# Mutating a minibinder against a YbhB/YbcL family protein

The target was a bacterial Raf kinase inhibitor-like protein of the YbhB/YbcL family. Its binding site consisted mostly of loops rich in proline, glycine and aspartate, together with a few strand residues.

Target sequence: MQTIPIEHRHTDVGGKNQSPPLQWTDPPGPTKTFALVCVDPDAPGGDFVHWVVYNLPAETRRLDGGLSREPTLANGSSQGKNDFDQIGYDGPAPPPGKPHHYIFRLYALDTKLNLPAEATREQLEKAMQGHIVGQAELVGVYEHKE

The starting design, a 64-residue minibinder with four helices: MSAREKLLEFMKENGISPYFLKYLEYLGVPPEELTDKEEILKLYELFMKGDYEKIEEIIKKKKQ

The two are predicted to dock like this:
């Protein structure tokens, strides 16, 4: 478990608000797309969504850092709405007082999802039901100190 | 502009964290129902100090 680098923290805490680079190994054979969600489960109001990505092509094995905020990315995948009410990634900006965990969960899916751009995490999770053939996660940590 | 959009604009103008908005929703207080901007700022100050018990006390009194 690693501290989230400053480049990937929200500007509200002195960061650059850039999405982190990610990479993964070959998925299960029936994989047709991937989805990715970043969530802070330690927020005072419950799960706080930082990033929603879906319909990543089956050949995808990495995401470069600093992705655009477009609802549709160059590779044809979609980005959803996060809990900052924005499209794409927003970095950690937790209230002070304790460490927060930022869970990046990758799902391998056996289908392309029929979702519009700007879908919420909740809409994505509903659409994924019955289609998840693999998953992995990576956890970062950050504590906002006053 | 809807009440929610007006609230979101107010929050951005005053540097109020979206974590606070989500917290109010968790407490069962639709943010659209908070119309007193001075009260919002007061609650936010408590939120940033981590005084969640005080916020909950204030919210319970208003719902009674």
């Amino acid at each position: 478990m690693q501290t989230i680098p400053i480049e990937h923290r929200h500007t509200d805490v002195g960061g650059k608000n850039q999405s982190p680079p990610l990479q993964w190994t070959d998925p299960p054979g029936p994989t047709k797309t991937f989805a990715l969600v970043c969530v802070d489960p330690d927020a005072p109001g419950g799960d706080f969504v930082h990033w929603v990505v879906y319909n990543l092509p089956a050949e995808t094995r990495r995401l470069d850092g600093g992705l655009s905020r477009e609802p549709t990315l160059a590779n044809g995948s979609s980005q959803g709405k996060n809990d900052f009410d924005q499209i794409g990634y927003d970095g950690p900006a937790p209230p002070p007082g304790k460490p927060h965990h930022y869970i990046f969960r990758l799902y391998a899916l056996d289908t392309k999802l029929n979702l519009p751009a700007e879908a919420t995490r909740e809409q994505l999770e509903k659409a994924m039901q019955g289609h998840i053939v693999g998953q992995a996660e990576l956890v970062g940590v950050y504590e906002h100190k006053e | 502009m809807s009440a929610r959009e007006k609230l979101l604009e107010f929050m951005k103008e005053n540097g109020i964290s979206p974590y606070f908005l989500k917290y109010l929703e968790y407490l069962g207080v639709p943010p659209e129902e908070l119309t007193d901007k001075e009260e919002i700022l007061k609650l936010y100050e408590l939120f940033m100090k981590g005084d969640y018990e005080k916020i909950e006390e204030i919210i319970k009194k208003k719902k009674q």

All structures and binding effects described here were predicted, and none was measured. Each round mutated the current lead, the best design up to that point.

## Round 1: F47→T

Binder F47, in helix 3, rested against target P44 and P95. With threonine in its place, predicted affinity fell sharply, and the starting design was kept. The mutant could not be placed confidently on the target. A small, polar side chain probably could not replace an aromatic face, which packs well against proline rings.

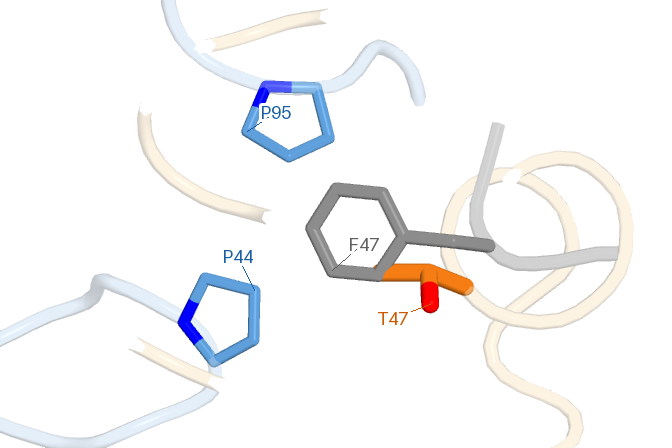
F47→T beside target P44 and P95, with the old side chain in gray, the new one in orange and target residues in blue. Only one of the repeated predictions is pictured each time, with dashes for its possible hydrogen bonds; the discussion ignores those that don't recur across predictions.

## Round 2: P18→M

Binder P18, in helix 2, touched target F48 and F84. Methionine here was predicted to strengthen binding, and the mutant became the current lead. M18 lay against F84 alone. Its flexible, nonpolar chain may have suited that ring, although the contacts did not explain the gain.

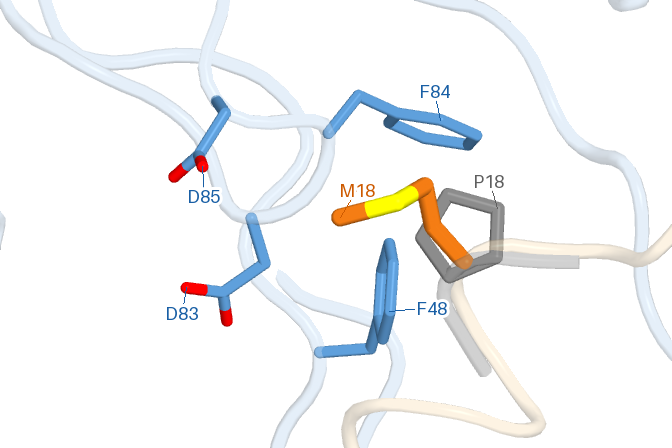
P18→M with target F48, D83, F84 and D85.

## Round 3: F47→W

Tryptophan replaced binder F47 against target P44 and P95. Predicted affinity fell, and the mutation was dropped. W47 still reached both prolines, and binder Y19 gained a hydrogen bond to target Y102, so the contacts offered no clear cause. The larger ring may have fitted less well.

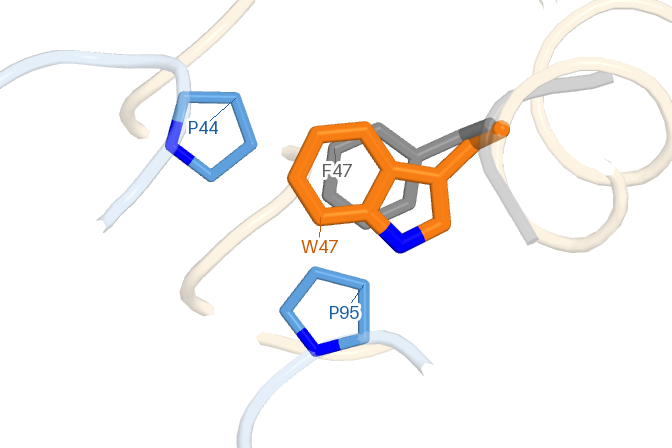
F47→W next to target P44 and P95.

## Round 4: M18→T/Y52→E

Binder M18 contacted target F84, while Y52, in helix 4, contacted target P44. The double mutant was far less likely to bind, by the model, and was discarded. No reliable complex emerged. Both mutations removed nonpolar surface, and glutamate added negative charge near an acidic site, so either could have been responsible.

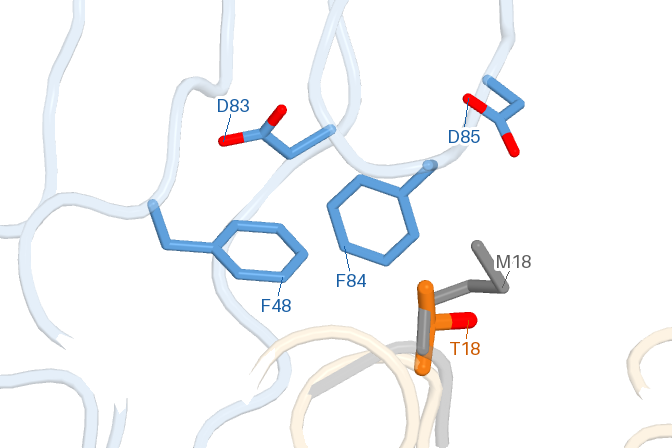
M18→T near target F48, D83, F84 and D85.

## Round 5: Y23→S/F47→V

Binder Y23, in helix 2, covered target P44 and G45, and F47 met target P44 and P95. Shrinking both was predicted to weaken binding greatly, so the current lead stood. The binder's position became uncertain, plausibly because serine and valine left too little surface around P44.

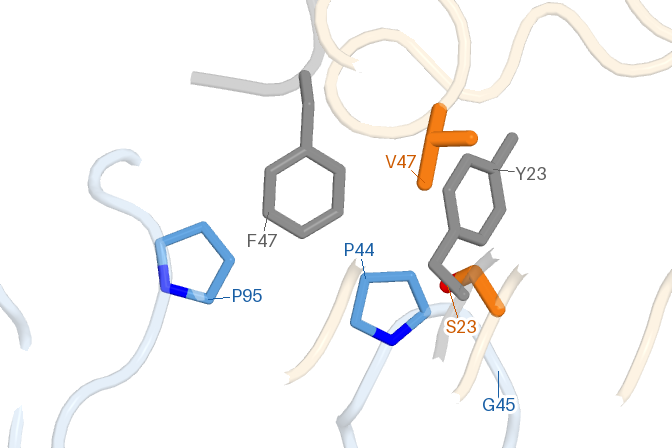
Y23→S/F47→V with target P44, G45 and P95.

## Round 6: F47→Y/Y52→H

Binder F47 and Y52 both touched target P44, with F47 also reaching P95. Exchanging their rings brought a steep fall in predicted affinity, and neither change was kept. Y47 and H52 retained the same partners, leaving the loss unexplained by contacts. More polar rings may have been poorer companions for the prolines.

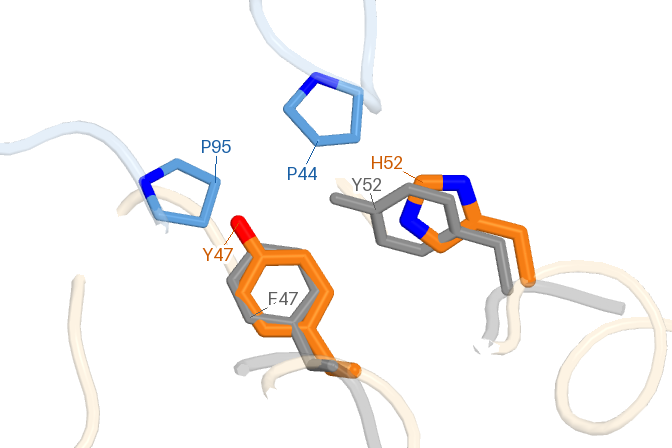
F47→Y/Y52→H beside target P44 and P95.

## Round 7: Y19→Q/L27→Y/T35→K/F47→Y

Binder Y19, in helix 2, sat among target A43, F48, F84, A93, P94 and P95 and hydrogen-bonded to H50. Binder F47 met its usual prolines, while L27 in helix 2 and T35 in a loop had no steady partners on the target.

Predicted affinity dropped heavily, and the set was rejected. The model found no dependable binding arrangement. Loss of the well-surrounded Y19 ring was a likely contributor, though it was not tested separately here.

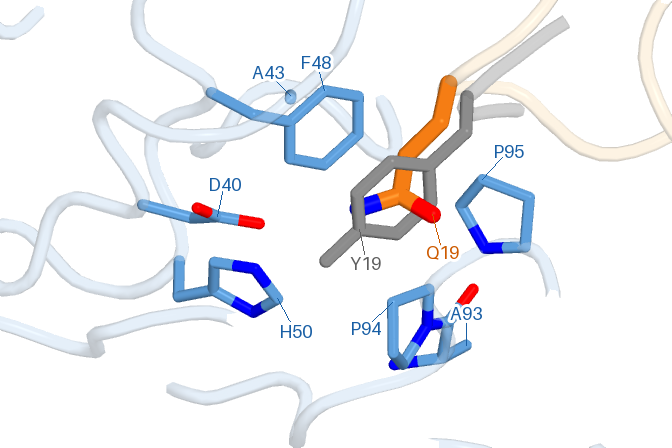
Y19→Q among target D40, A43, F48, H50, A93, P94 and P95.

## Round 8: R4→I/F47→Y

Binder R4, in helix 1, formed a salt bridge with target D85, and F47 lay on target P44 and P95. This pair of mutations was predicted to weaken binding and was set aside. I4 made no lasting contact, whereas Y47 still touched both prolines. The cost could have come from the lost charge pair, the added hydroxyl or both.

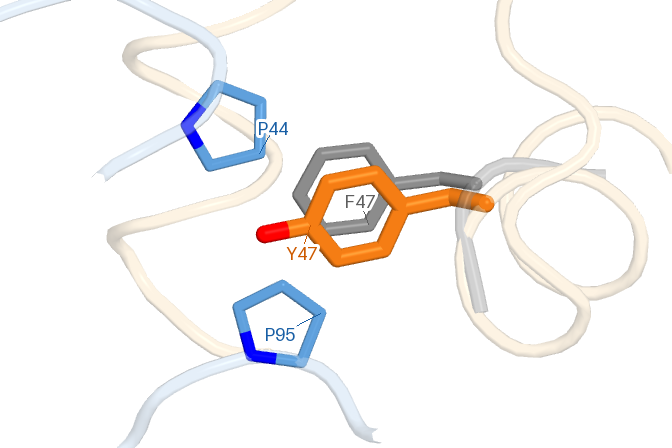
F47→Y with target P44 and P95.

## Round 9: E9→A

Binder E9, in helix 1, had no regular contact with the target. Alanine left predicted affinity essentially unchanged, and the current lead kept its glutamate. A9 did not engage the target either, consistent with a position outside the interface.

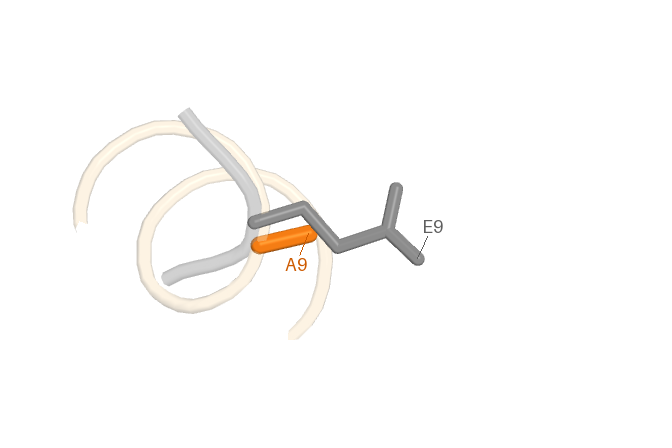
E9→A, with no target residue close enough to draw.

## Round 10: Y23→L/M48→D

Binder Y23 lay over target P44 and G45, and M48, in helix 3, touched target P96. By the model, the mutant was less likely to bind, so it was not carried forward.

L23 preserved the tyrosine's contacts, but D48 lost P96. Binder K22 picked up contact with target G45 and a hydrogen bond to the D47 backbone. These additions apparently did not offset the missing aromatic ring, the replacement of methionine by an acid, or both.

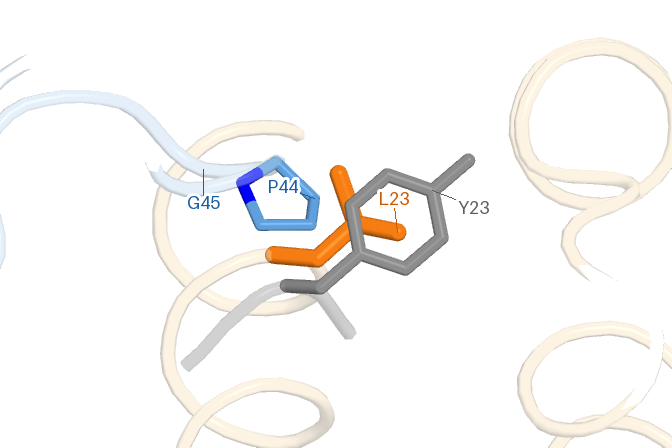
Y23→L alongside target P44 and G45.

## Round 11: M18→L/K22→M/Y23→F/F47→I

Binder K22, in helix 2, lay against target F48 and formed a salt bridge with D83. Binder M18 touched target F84, Y23 met P44 and G45, and F47 met P44 and P95. Together the mutations caused a large fall in predicted affinity and were abandoned.

No convincing bound structure was obtained. All the replacements were hydrophobic, suggesting that nonpolar character alone could not stand in for the original shapes and polar groups.

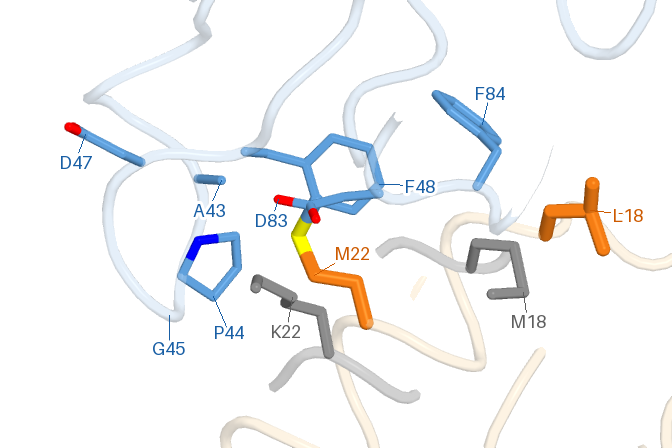
K22→M and M18→L with target A43, P44, G45, D47, F48, D83 and F84.

## Round 12: M18→L/Y23→H

Leucine replaced binder M18 at target F84, and histidine replaced binder Y23 at target P44 and G45. Binding was predicted to weaken severely, and the current lead was retained. The complex was too uncertain to interpret. Branched leucine may have fitted poorly, or the smaller, more polar histidine may have covered the loop less well.

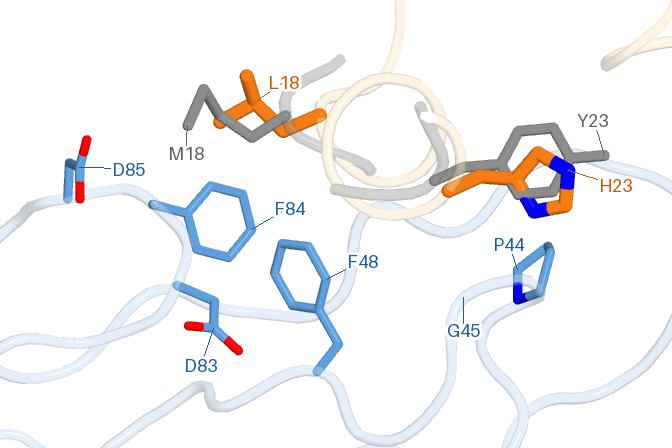
M18→L/Y23→H near target P44, G45, F48 and F84.

## Round 13: Y19→D

Binder Y19 hydrogen-bonded to target H50 and nestled among A43, F48, F84 and A93 to P95. Aspartate made the design much less likely to bind, by the model, and was rejected. The mutant had no trustworthy placement. A short carboxylate probably left this largely nonpolar pocket unfilled, and it may also have been repelled by target D40.

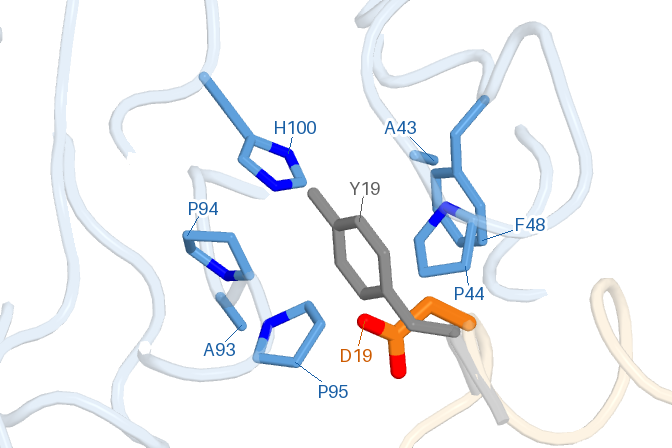
Y19→D amid target A43, P44, F48, A93, P94, P95 and H100.

## Round 14: M1→R/Y26→K/P30→K/I40→V

Binder Y26, in helix 2, touched target G45. The binder's loop residues M1 and P30, like I40 in helix 3, made no steady target contact. Predicted affinity rose, and all four mutations entered the current lead.

K26 kept the G45 contact and added a hydrogen bond to the backbone of target P44, while the other three stayed out of the interface. That bond may have helped, as may the extra positive charge against an acidic site, but no single mutation could be credited.

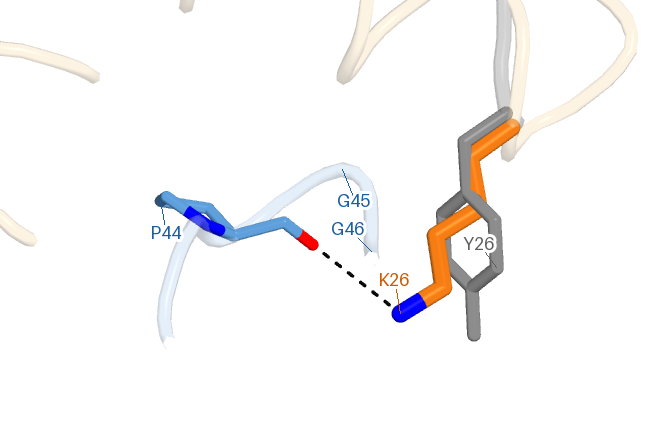
Y26→K beside target P44, G45 and G46.

## Round 15: M18→Y/Y23→A/K26→Q/Y52→F

In the current lead, binder M18 touched both F48 and F84 of the target. Binder Y23 and K26 engaged target P44 and G45, the lysine hydrogen-bonding to the backbone, and Y52 also met P44. Mutating all four sent predicted affinity far down, and none of the changes survived.

The binding mode was unresolved. Disruption around P44 was one plausible cause, and crowding by the rigid Y18 ring was another.

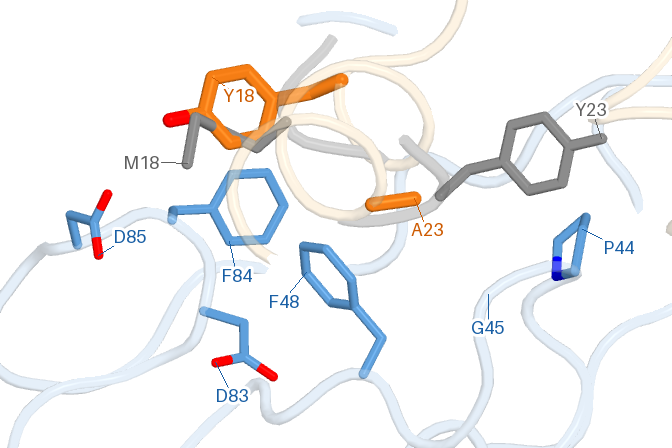
M18→Y and Y23→A with target P44, G45, F48 and F84.

## Round 16: Y19→F

This mutation removed only the hydroxyl of binder Y19, which occupied the pocket by target F48 and hydrogen-bonded to H50. It was predicted to weaken binding drastically, so tyrosine stayed. Even with the ring preserved, the model could not settle on a complex. The position therefore seemed to need a hydrogen-bonding group held at the far end of a ring, which neither phenylalanine, aspartate nor glutamine supplied.

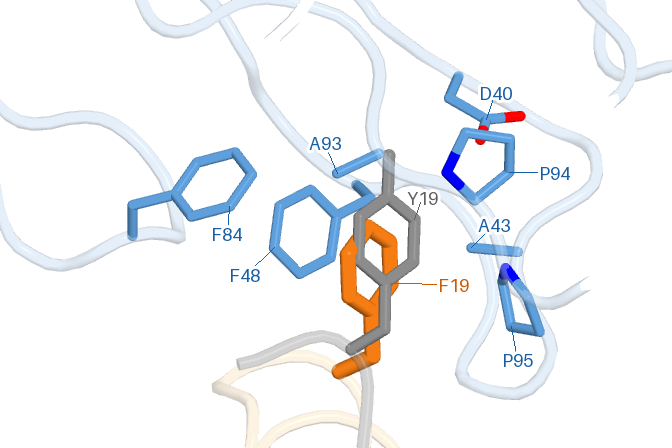
Y19→F among target D40, A43, F48, F84, A93, P94 and P95.

## Round 17: L43→M/Y44→S

Binder L43 and Y44, both in helix 3, lacked persistent target contacts. The double mutant was more likely to bind, by the model, and became the current lead.

Neither new residue engaged the target. Elsewhere, binder Y19 gained a hydrogen bond to the backbone of target A93, K22 reached target G45, and M48 lost target P96. The effect was probably indirect, perhaps a shift in how the helices sat together.

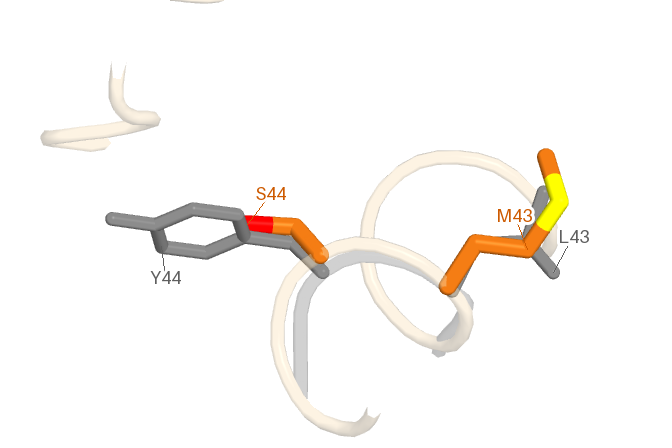
L43→M/Y44→S, with no target residue near enough to show.

## Round 18: E45→R

Binder E45, in helix 3, had no consistent partner on the target. Reversing its charge left predicted affinity about level, and the mutation was not adopted. R45 found no partner either, suggesting that added positive charge was not useful everywhere.

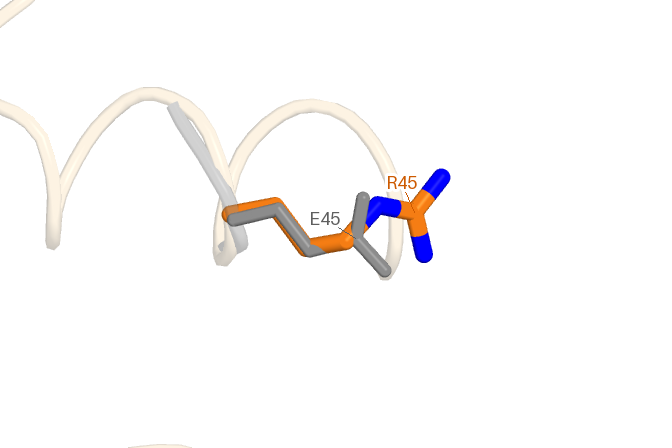
E45→R, with no target residue within drawing range.

## The final design

The best design came from round 17 and carried M1→R/P18→M/Y26→K/P30→K/I40→V/L43→M/Y44→S. Its predicted affinity was far above that of the starting design, and its interface was modelled with confidence.

Final sequence: RSAREKLLEFMKENGISMYFLKYLEKLGVKPEELTDKEEVLKMSELFMKGDYEKIEEIIKKKKQ

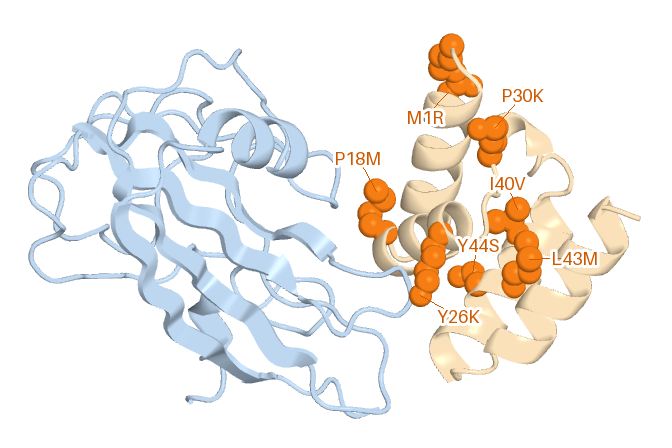
The final complex, with the target in pale blue, the binder in pale orange and side chains that differ from the start as orange spheres.

## What this target wants from a binder

The predictions favored tyrosine at binder position 19, with its ring among target A43, F48, F84 and A93 to P95, and with hydrogen bonds to H50 and the A93 backbone. They also favored phenylalanine at position 47, against target P44 and P95. Single mutations supported both choices, as well as methionine over proline at position 18, beside target F48 and F84.

Evidence for the remaining positions came from combined mutations and was less certain. It favored binder tyrosines 23 and 52 around target P44, lysine 26 at that residue's backbone, and methionine 48, which ended up against target P95. Basic side chains at binder positions 4 and 22 paired with target D85 and D83, respectively.

The predictions argued against removing the Y19 hydroxyl, shrinking or enlarging F47, and putting small or acidic residues against the target's prolines. Overall, they favored closely fitted aromatic rings on the loops, supported by backbone hydrogen bonds and by positive charges within reach of the target's aspartates.